# Design review: a nanobody against a restriction endonuclease

Target, a restriction endonuclease or one domain of it: MILKDKYEIPKDLFDEAYDYANKSKRYTSNRHDFHKGGLSNKRQKMFEGKLGEKAVKMFFNDNNINYKEDSTNFDERDDYDFLLENNTISLKIDVKTRTEDFHIRTLEMVEQAKSHPKDIFISVRLYRETNTVELLGWFTFKDMIEKNQIENLGYLDNYVMYDSDLRPMEDFEKILTKFKSTS

Starting nanobody (VHH): QVQLVETGGGLVQAGGSLRLSCAASGRTFSIDAMAWFRQAPGTEREFVALILVHGITDYADSVKGRFVISRDNDKNMAYLQMNSLKSEDTAIYYCGAGVDNEFPGNPKESVYDYWGQGTQVTVSS

This is the structural model for those sequences.
Amino acid sequence: MILKDKYEIPKDLFDEAYDYANKSKRYTSNRHDFHKGGLSNKRQKMFEGKLGEKAVKMFFNDNNINYKEDSTNFDERDDYDFLLENNTISLKIDVKTRTEDFHIRTLEMVEQAKSHPKDIFISVRLYRETNTVELLGWFTFKDMIEKNQIENLGYLDNYVMYDSDLRPMEDFEKILTKFKSTS
Amino acid sequence: QVQLVETGGGLVQAGGSLRLSCAASGRTFSIDAMAWFRQAPGTEREFVALILVHGITDYADSVKGRFVISRDNDKNMAYLQMNSLKSEDTAIYYCGAGVDNEFPGNPKESVYDYWGQGTQVTVSS
């Protein structure tokens, strides 16, 4: 399995992520905008999340993985970021992107987990200064449910997975081999 | 070994309700997921609903809002409450159970290791 320490996001994928975040006029920045690249706070978070997804796409491509990307419009939420599918199983994957050095946990809202369950979560860190992404680790829905760490972080309950709870990316190979592309 | 027995099938008028039960017995250590599938004559078996040991559910689009799956983990029972029944719901309903699966709760048949013999549901117009 090919795994890089960090994924430098190439210009074409960067531009795709930026265009995705910038598609709706209701999210256009105003003159008091403090965001990098002129995006609103909400659009900046969408852009950063999409950059995390691009790094995972690069990882899958490096390993010749057959996947589908979420093709829904940005107004439709929470289907999946990636789908891995063969004749026997379908795996919905979400990418969880974080940007701050002090973030040590990955969150999934309890109601989101109930209404739009995913099979796998990949935790990534975006380094804004270099547009590089580190793949921190992964966990399954079963890992999250069995760990059962729930915190109220203001107003909604979240499942919490700390960095120590993540499976190392090296262990993801056993999943990936089931979805290799025939070239 | 897990044995599954479905009960509660029968004849019901359109717009009516019916409740199916699935009892799991035998040498079981963990049932991660229980599911209902159905098969009408001349069709492939189709996913209806699933429930995980922790209460998370999923439904086929054709039954969302009409059917409710539940389970009693202490009794290893699953239930399917079927409301607002239509003639299209006429089928043999099968209960499936997944044991110790890393990815429980999948709409594909292959992730369920054990199956009951089915119970007939007939919806008359």

The site joins a target strand-and-loop stretch, Glu85 to Lys92, with a nonpolar patch formed by Ile89, Leu91, Ile120, Thr140 and Ile175. The binder's CDR3 runs along the stretch and sets Phe103 against the patch, while CDR2 rests on target Pro117, Phe141 and Ile145. Target Lys142 and Arg167 pair with acidic binder residues.

All structures and binding outcomes here come from computation, with no experiment behind them. Numbering is sequential along each chain and follows no antibody scheme. Every swap is in the binder, and each step builds on the best design so far.

## 1. Val111→Gln

Binding after Val111→Gln is predicted to be much stronger. In CDR3, valine only leans on target Ile89. Glutamine keeps that contact and adds a hydrogen bond to the backbone of target Thr88, and binder Asn106 also settles against Ile89. A longer side chain with a polar tip seems to suit this spot. The swap is kept.

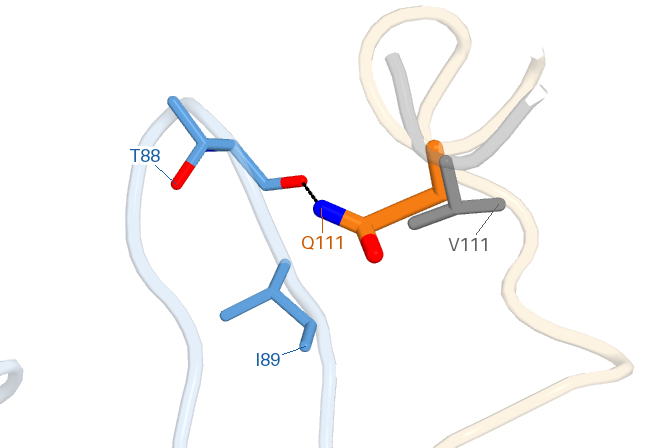
Val111→Gln beside target Thr88 and Ile89, with the old side chain in gray, the new one in orange and target residues in blue. The close-ups each come from a single predicted structure, whose polar contacts are dashed; only those that persist from model to model count as bonds in the text.

## 2. Asp32→Thr and Pro107→Leu

Compared with the best design so far, this pair produces far looser predicted binding. Asp32 in CDR1 only grazes target Lys142 by this point, and Pro107 in CDR3 rests on target Ser90. The variant cannot be placed reliably on the target, so the lost charge and the altered loop cannot be told apart as causes. Both swaps are dropped.

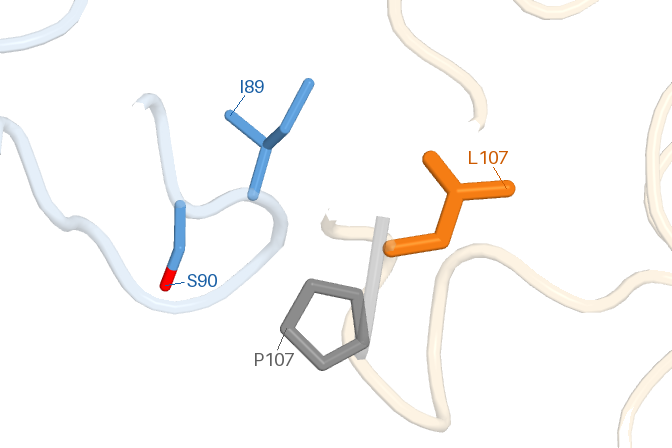
Pro107→Leu near target Ile89 and Ser90.

## 3. Ser110→Ala

The expected effect of Ser110→Ala on affinity is beneficial. Alanine still sits against target Thr88 but gives up serine's hydrogen bond to that residue's backbone. A salt bridge between binder Asp58 and target Lys92 also disappears. These losses do not explain a gain, though they suggest the hydroxyl is dispensable. Ala110 is carried forward.

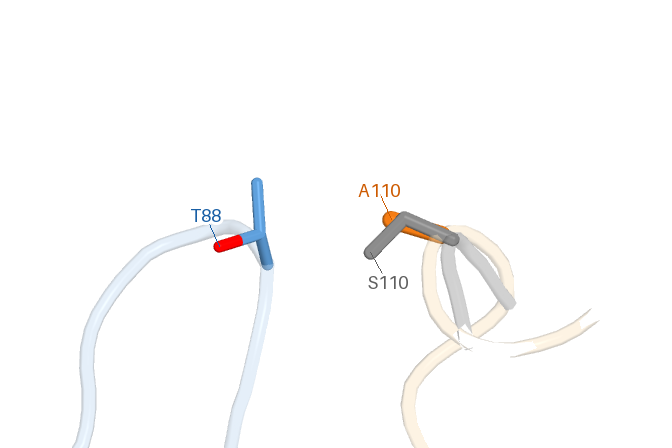
Ser110→Ala next to target Thr88.

## 4. His54→Met, Asp58→Phe, Phe103→Tyr and Asn106→Met

Under these swaps, predicted affinity goes down sharply, and no dependable pose emerges. Beforehand, His54 lies on target Ile145, Asp58 brushes Lys92, and Asn106 hydrogen-bonds to the Ser90 backbone. Phe103 occupies the target's nonpolar patch, where a tyrosine hydroxyl could be costly to bury, but any of the swaps may contribute. None is kept.

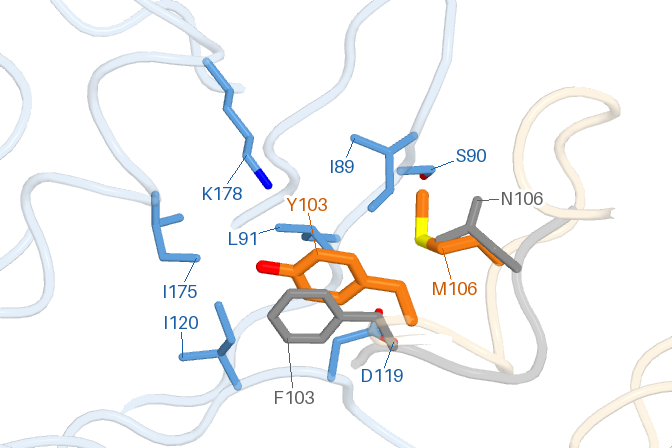
Phe103→Tyr and Asn106→Met, laid onto the earlier design's pose, with target Ile89, Ser90, Leu91, Ile120 and Ile175.

## 5. Gln111→Glu

Modelled binding after Gln111→Glu is greatly reduced, and the pose becomes uncertain. Glutamate has nearly glutamine's shape, but it carries a charge and cannot donate a hydrogen bond. It probably makes a poor partner for the backbone of target Thr88 and a poor neighbour for nonpolar Ile89. Gln111 stays.

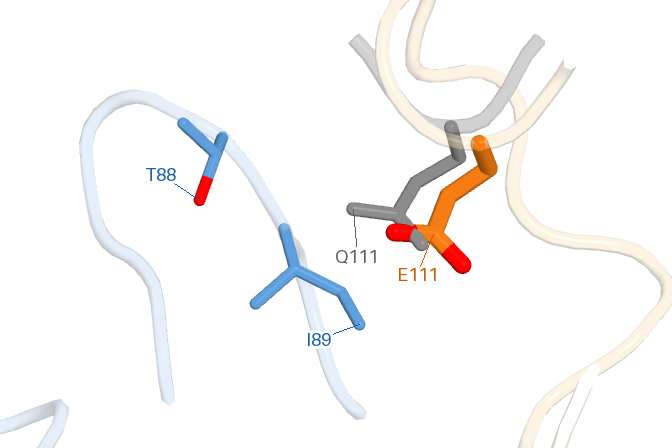
Gln111→Glu beside target Thr88 and Ile89.

## 6. Ile56→Pro, Asp58→Gly, Phe103→Ser and Lys108→Thr

Binding after these swaps is predicted to be much weaker, with no trustworthy placement. Ile56 normally covers target Lys114, Pro117 and Phe141, while Lys108 lies along Thr88 to Ser90 and forms a salt bridge with Glu85. Threonine cannot make that bridge, serine is too small to cover the patch under Phe103, and proline and glycine may reshape CDR2. With no single cause isolated, the set is discarded.

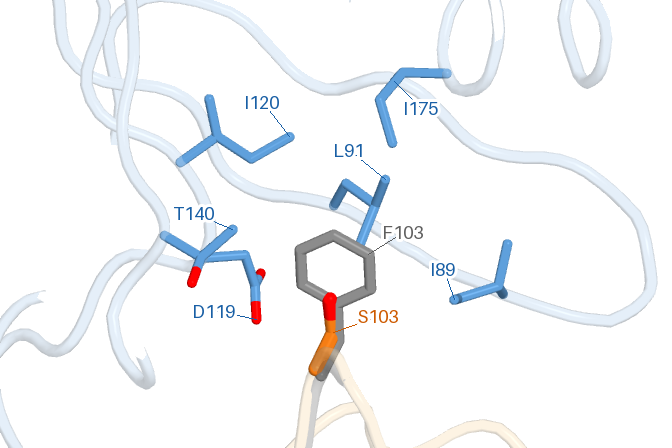
Phe103→Ser, laid onto the earlier design's pose, with target Ile89, Leu91, Asp119, Ile120, Thr140 and Ile175.

## 7. Asn106→Pro and Gln111→Glu

Against the best design so far, this pair produces far looser computed binding and no settled pose. Both original amides hydrogen-bond to the target backbone, Asn106 at Ser90 and Gln111 at Thr88. Since Glu111 alone causes a large drop in step 5, this step says little about the proline. Neither swap is kept.

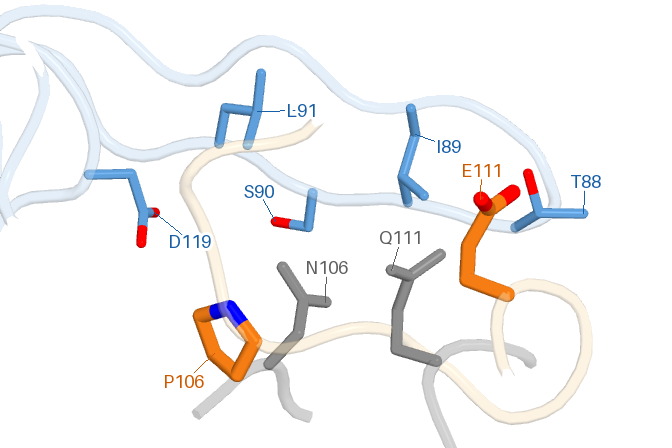
Gln111→Glu and Asn106→Pro along target Thr88 to Leu91, with Asp119.

## 8. Glu102→Tyr and Gln111→Val

The predicted effect on affinity is strongly detrimental, and the variant has no reliable pose. Glu102 forms salt bridges with target Arg167 and Lys174, which neutral tyrosine cannot replace. Valine at 111 undoes the swap from step 1. Both plausibly cost something, and both are dropped.

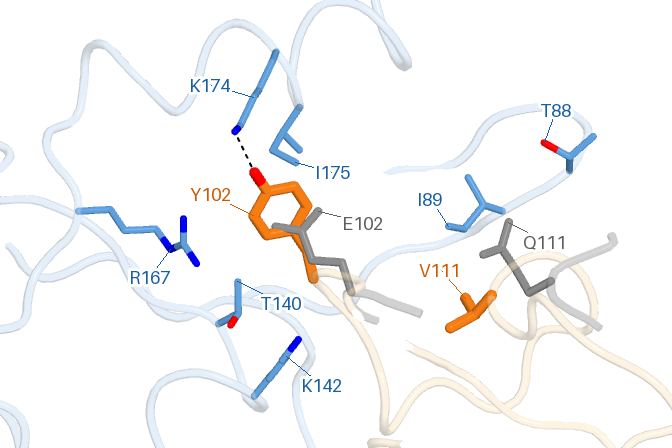
Glu102→Tyr and Gln111→Val with target Thr88, Ile89, Lys142, Arg167 and Lys174.

## 9. Ala33→Ser, Asn101→Pro, Asn106→Ser and Gln111→Glu

Under this set, expected affinity falls steeply and the placement is unresolved. Ala33 has no lasting target contact. Asn101 makes a backbone hydrogen bond to target Lys142 that proline could disturb, and serine shortens the side chain facing target Ile89 and Ser90. Glu111 could again account for the whole drop, so the others cannot be judged. Nothing is carried forward.

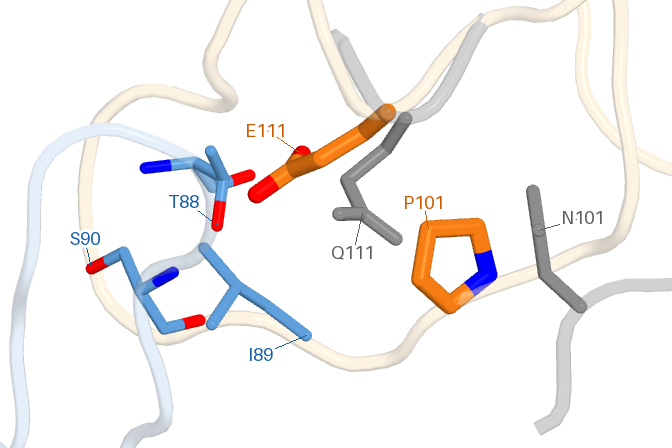
Gln111→Glu and Asn101→Pro, laid onto the earlier design's pose, with target Thr88, Ile89 and Ser90.

## 10. Ala110→Ser and Gln111→Thr

Predicted binding after this pair is reduced, though less severely than with Glu111. Ser110 regains its hydrogen bond to the backbone of target Thr88. Thr111 still touches target Ile89 but loses glutamine's bond to Thr88, perhaps because it is too short. The bond from 110 apparently does not substitute for having glutamine at 111. Ala110 and Gln111 remain.

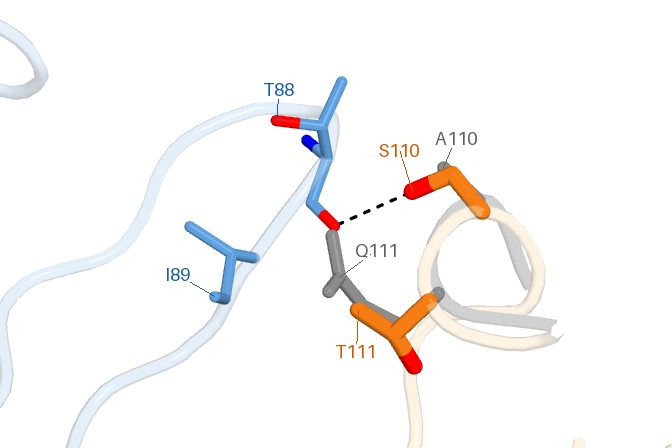
Gln111→Thr and Ala110→Ser beside target Thr88 and Ile89.

## 11. Ile56→Tyr, Asn101→Tyr, Phe103→Trp and Asn106→Phe

Binding after these swaps is computed to be much weaker, and no credible pose is found. Each puts a larger aromatic side chain at an existing contact: 56 by target Phe141, 101 by Lys142, 103 in the nonpolar patch and 106 by Ser90. Crowding is a reasonable guess, but it cannot be traced to one position. The set is dropped.

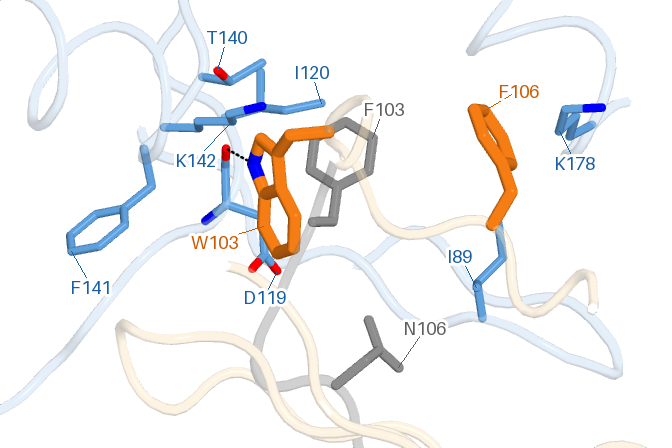
Phe103→Trp and Asn106→Phe with target Ile89, Asp119, Ile120, Thr140, Phe141 and Lys142.

## 12. Gly105→Leu and Pro107→Arg

Compared with the best design so far, this pair produces tighter predicted binding. Gly105 has no steady contact, whereas leucine reaches target Pro117 and Phe141, nonpolar rings well suited to it. Arg107 exchanges proline's contact with target Ser90 for a place near the similarly charged Lys92. Binder Asp32 regains a salt bridge with Lys142, and Phe103 loses touch with Ile89. The leucine's packing is the likelier source of the gain, although neither swap is tested alone. Both are kept.

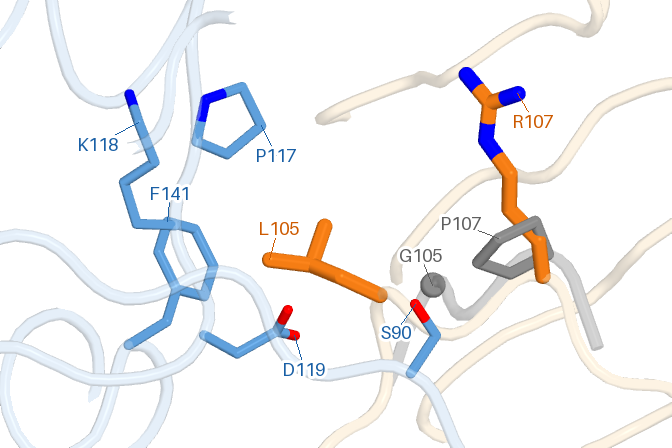
Gly105→Leu and Pro107→Arg with target Ser90, Pro117, Lys118, Asp119 and Phe141.

## 13. Asn106→Pro

The expected effect of Asn106→Pro on affinity is strongly detrimental. Position 106 loses its contacts with target Ile89 and Ser90, and the disturbance spreads: binder Asp32 and Asn101 release Lys142, and Glu102 releases Arg167. Binder Asp58 picks up target Lys92 and Pro117, while binder Lys64 comes near the like charge of Lys92. Such wide changes suggest that proline's rigid backbone distorts CDR3 and shifts the binder. Asn106 stays.

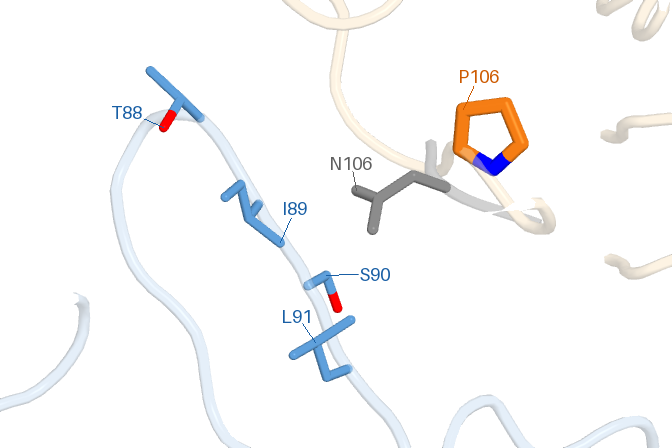
Asn106→Pro beside target Thr88, Ile89, Ser90 and Leu91.

## 14. Phe29→Ser, Val53→Lys, His54→Ile and Asn106→Ala

Under these swaps, predicted affinity goes up. Positions 29 and 53 have no steady target contact before or after, and Ile54 takes over histidine's place on target Ile145, a good nonpolar match. Ala106 gives up asparagine's contacts just as proline does, which points to backbone shape as the trouble in step 13.

Elsewhere, binder Asp58 pairs with target Lys92, Pro104 meets Phe141 and Leu105 meets Asp119. The Asp32 salt bridge and Gln111's hydrogen bond are lost, so that bond is not essential here. No one swap can take the credit, and all are kept.

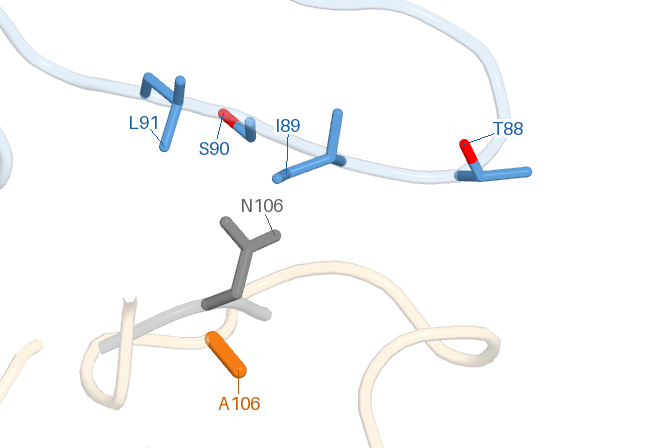
Asn106→Ala beside target Thr88, Ile89, Ser90 and Leu91.

## 15. Ala110→Ser

Modelled binding after Ala110→Ser is essentially unchanged. Serine keeps the contact with target Thr88 and restores the hydrogen bond to its backbone, to no clear benefit. Alanine's advantage in step 3 therefore seems to depend on the surrounding sequence. Ala110 is retained.

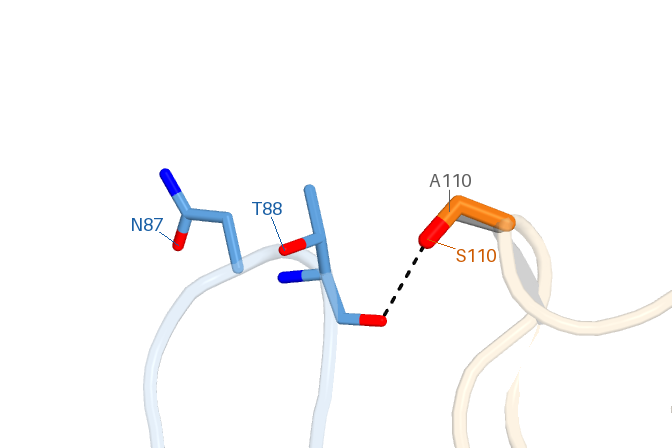
Ala110→Ser next to target Asn87 and Thr88.

## The resulting design

The best design overall comes from step 14: QVQLVETGGGLVQAGGSLRLSCAASGRTSSIDAMAWFRQAPGTEREFVALILKIGITDYADSVKGRFVISRDNDKNMAYLQMNSLKSEDTAIYYCGAGVDNEFPLARKEAQYDYWGQGTQVTVSS

It carries Ser29, Lys53, Ile54, Leu105, Ala106, Arg107, Ala110 and Gln111. It is predicted to bind far more strongly than the start, with a confidently modelled interface. Here Arg107, though still near target Lys92, hydrogen-bonds to the Ser90 backbone and forms a salt bridge with Asp119.

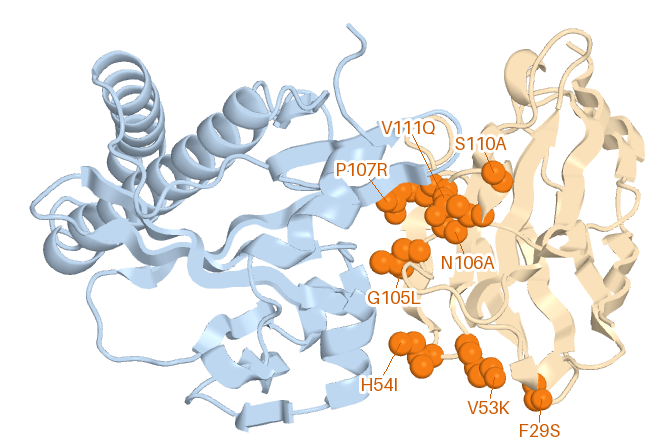
The final complex, with the target in pale blue, the binder in pale orange and side chains that differ from the start as orange spheres.

## What this target wants

The predictions favor a nonpolar core, with binder Phe103 on target Leu91, Ile120, Thr140 and Ile175, and Leu52, Ile54, Ile56, Pro104 and Leu105 covering the surface around Pro117, Phe141 and Ile145. Around it they favor complementary charges: binder Glu102 with Arg167 and Lys174, Lys108 with Glu85, Arg107 with Asp119, and Asp58 with Lys92. Binder Asn101 adds a backbone hydrogen bond to Lys142. Support for these positions comes from contacts and grouped swaps, so their individual worth is uncertain.

Single swaps give firmer guidance. The predictions favor neutral glutamine at binder 111, beside target Ile89, and a small residue at 110, where a hydrogen bond adds no evident benefit. They argue most clearly against glutamate at 111 and proline at 106, a position that accepts asparagine or alanine. Every variant replacing Phe103 also fares much worse, always alongside other swaps, so keeping it is the cautious choice.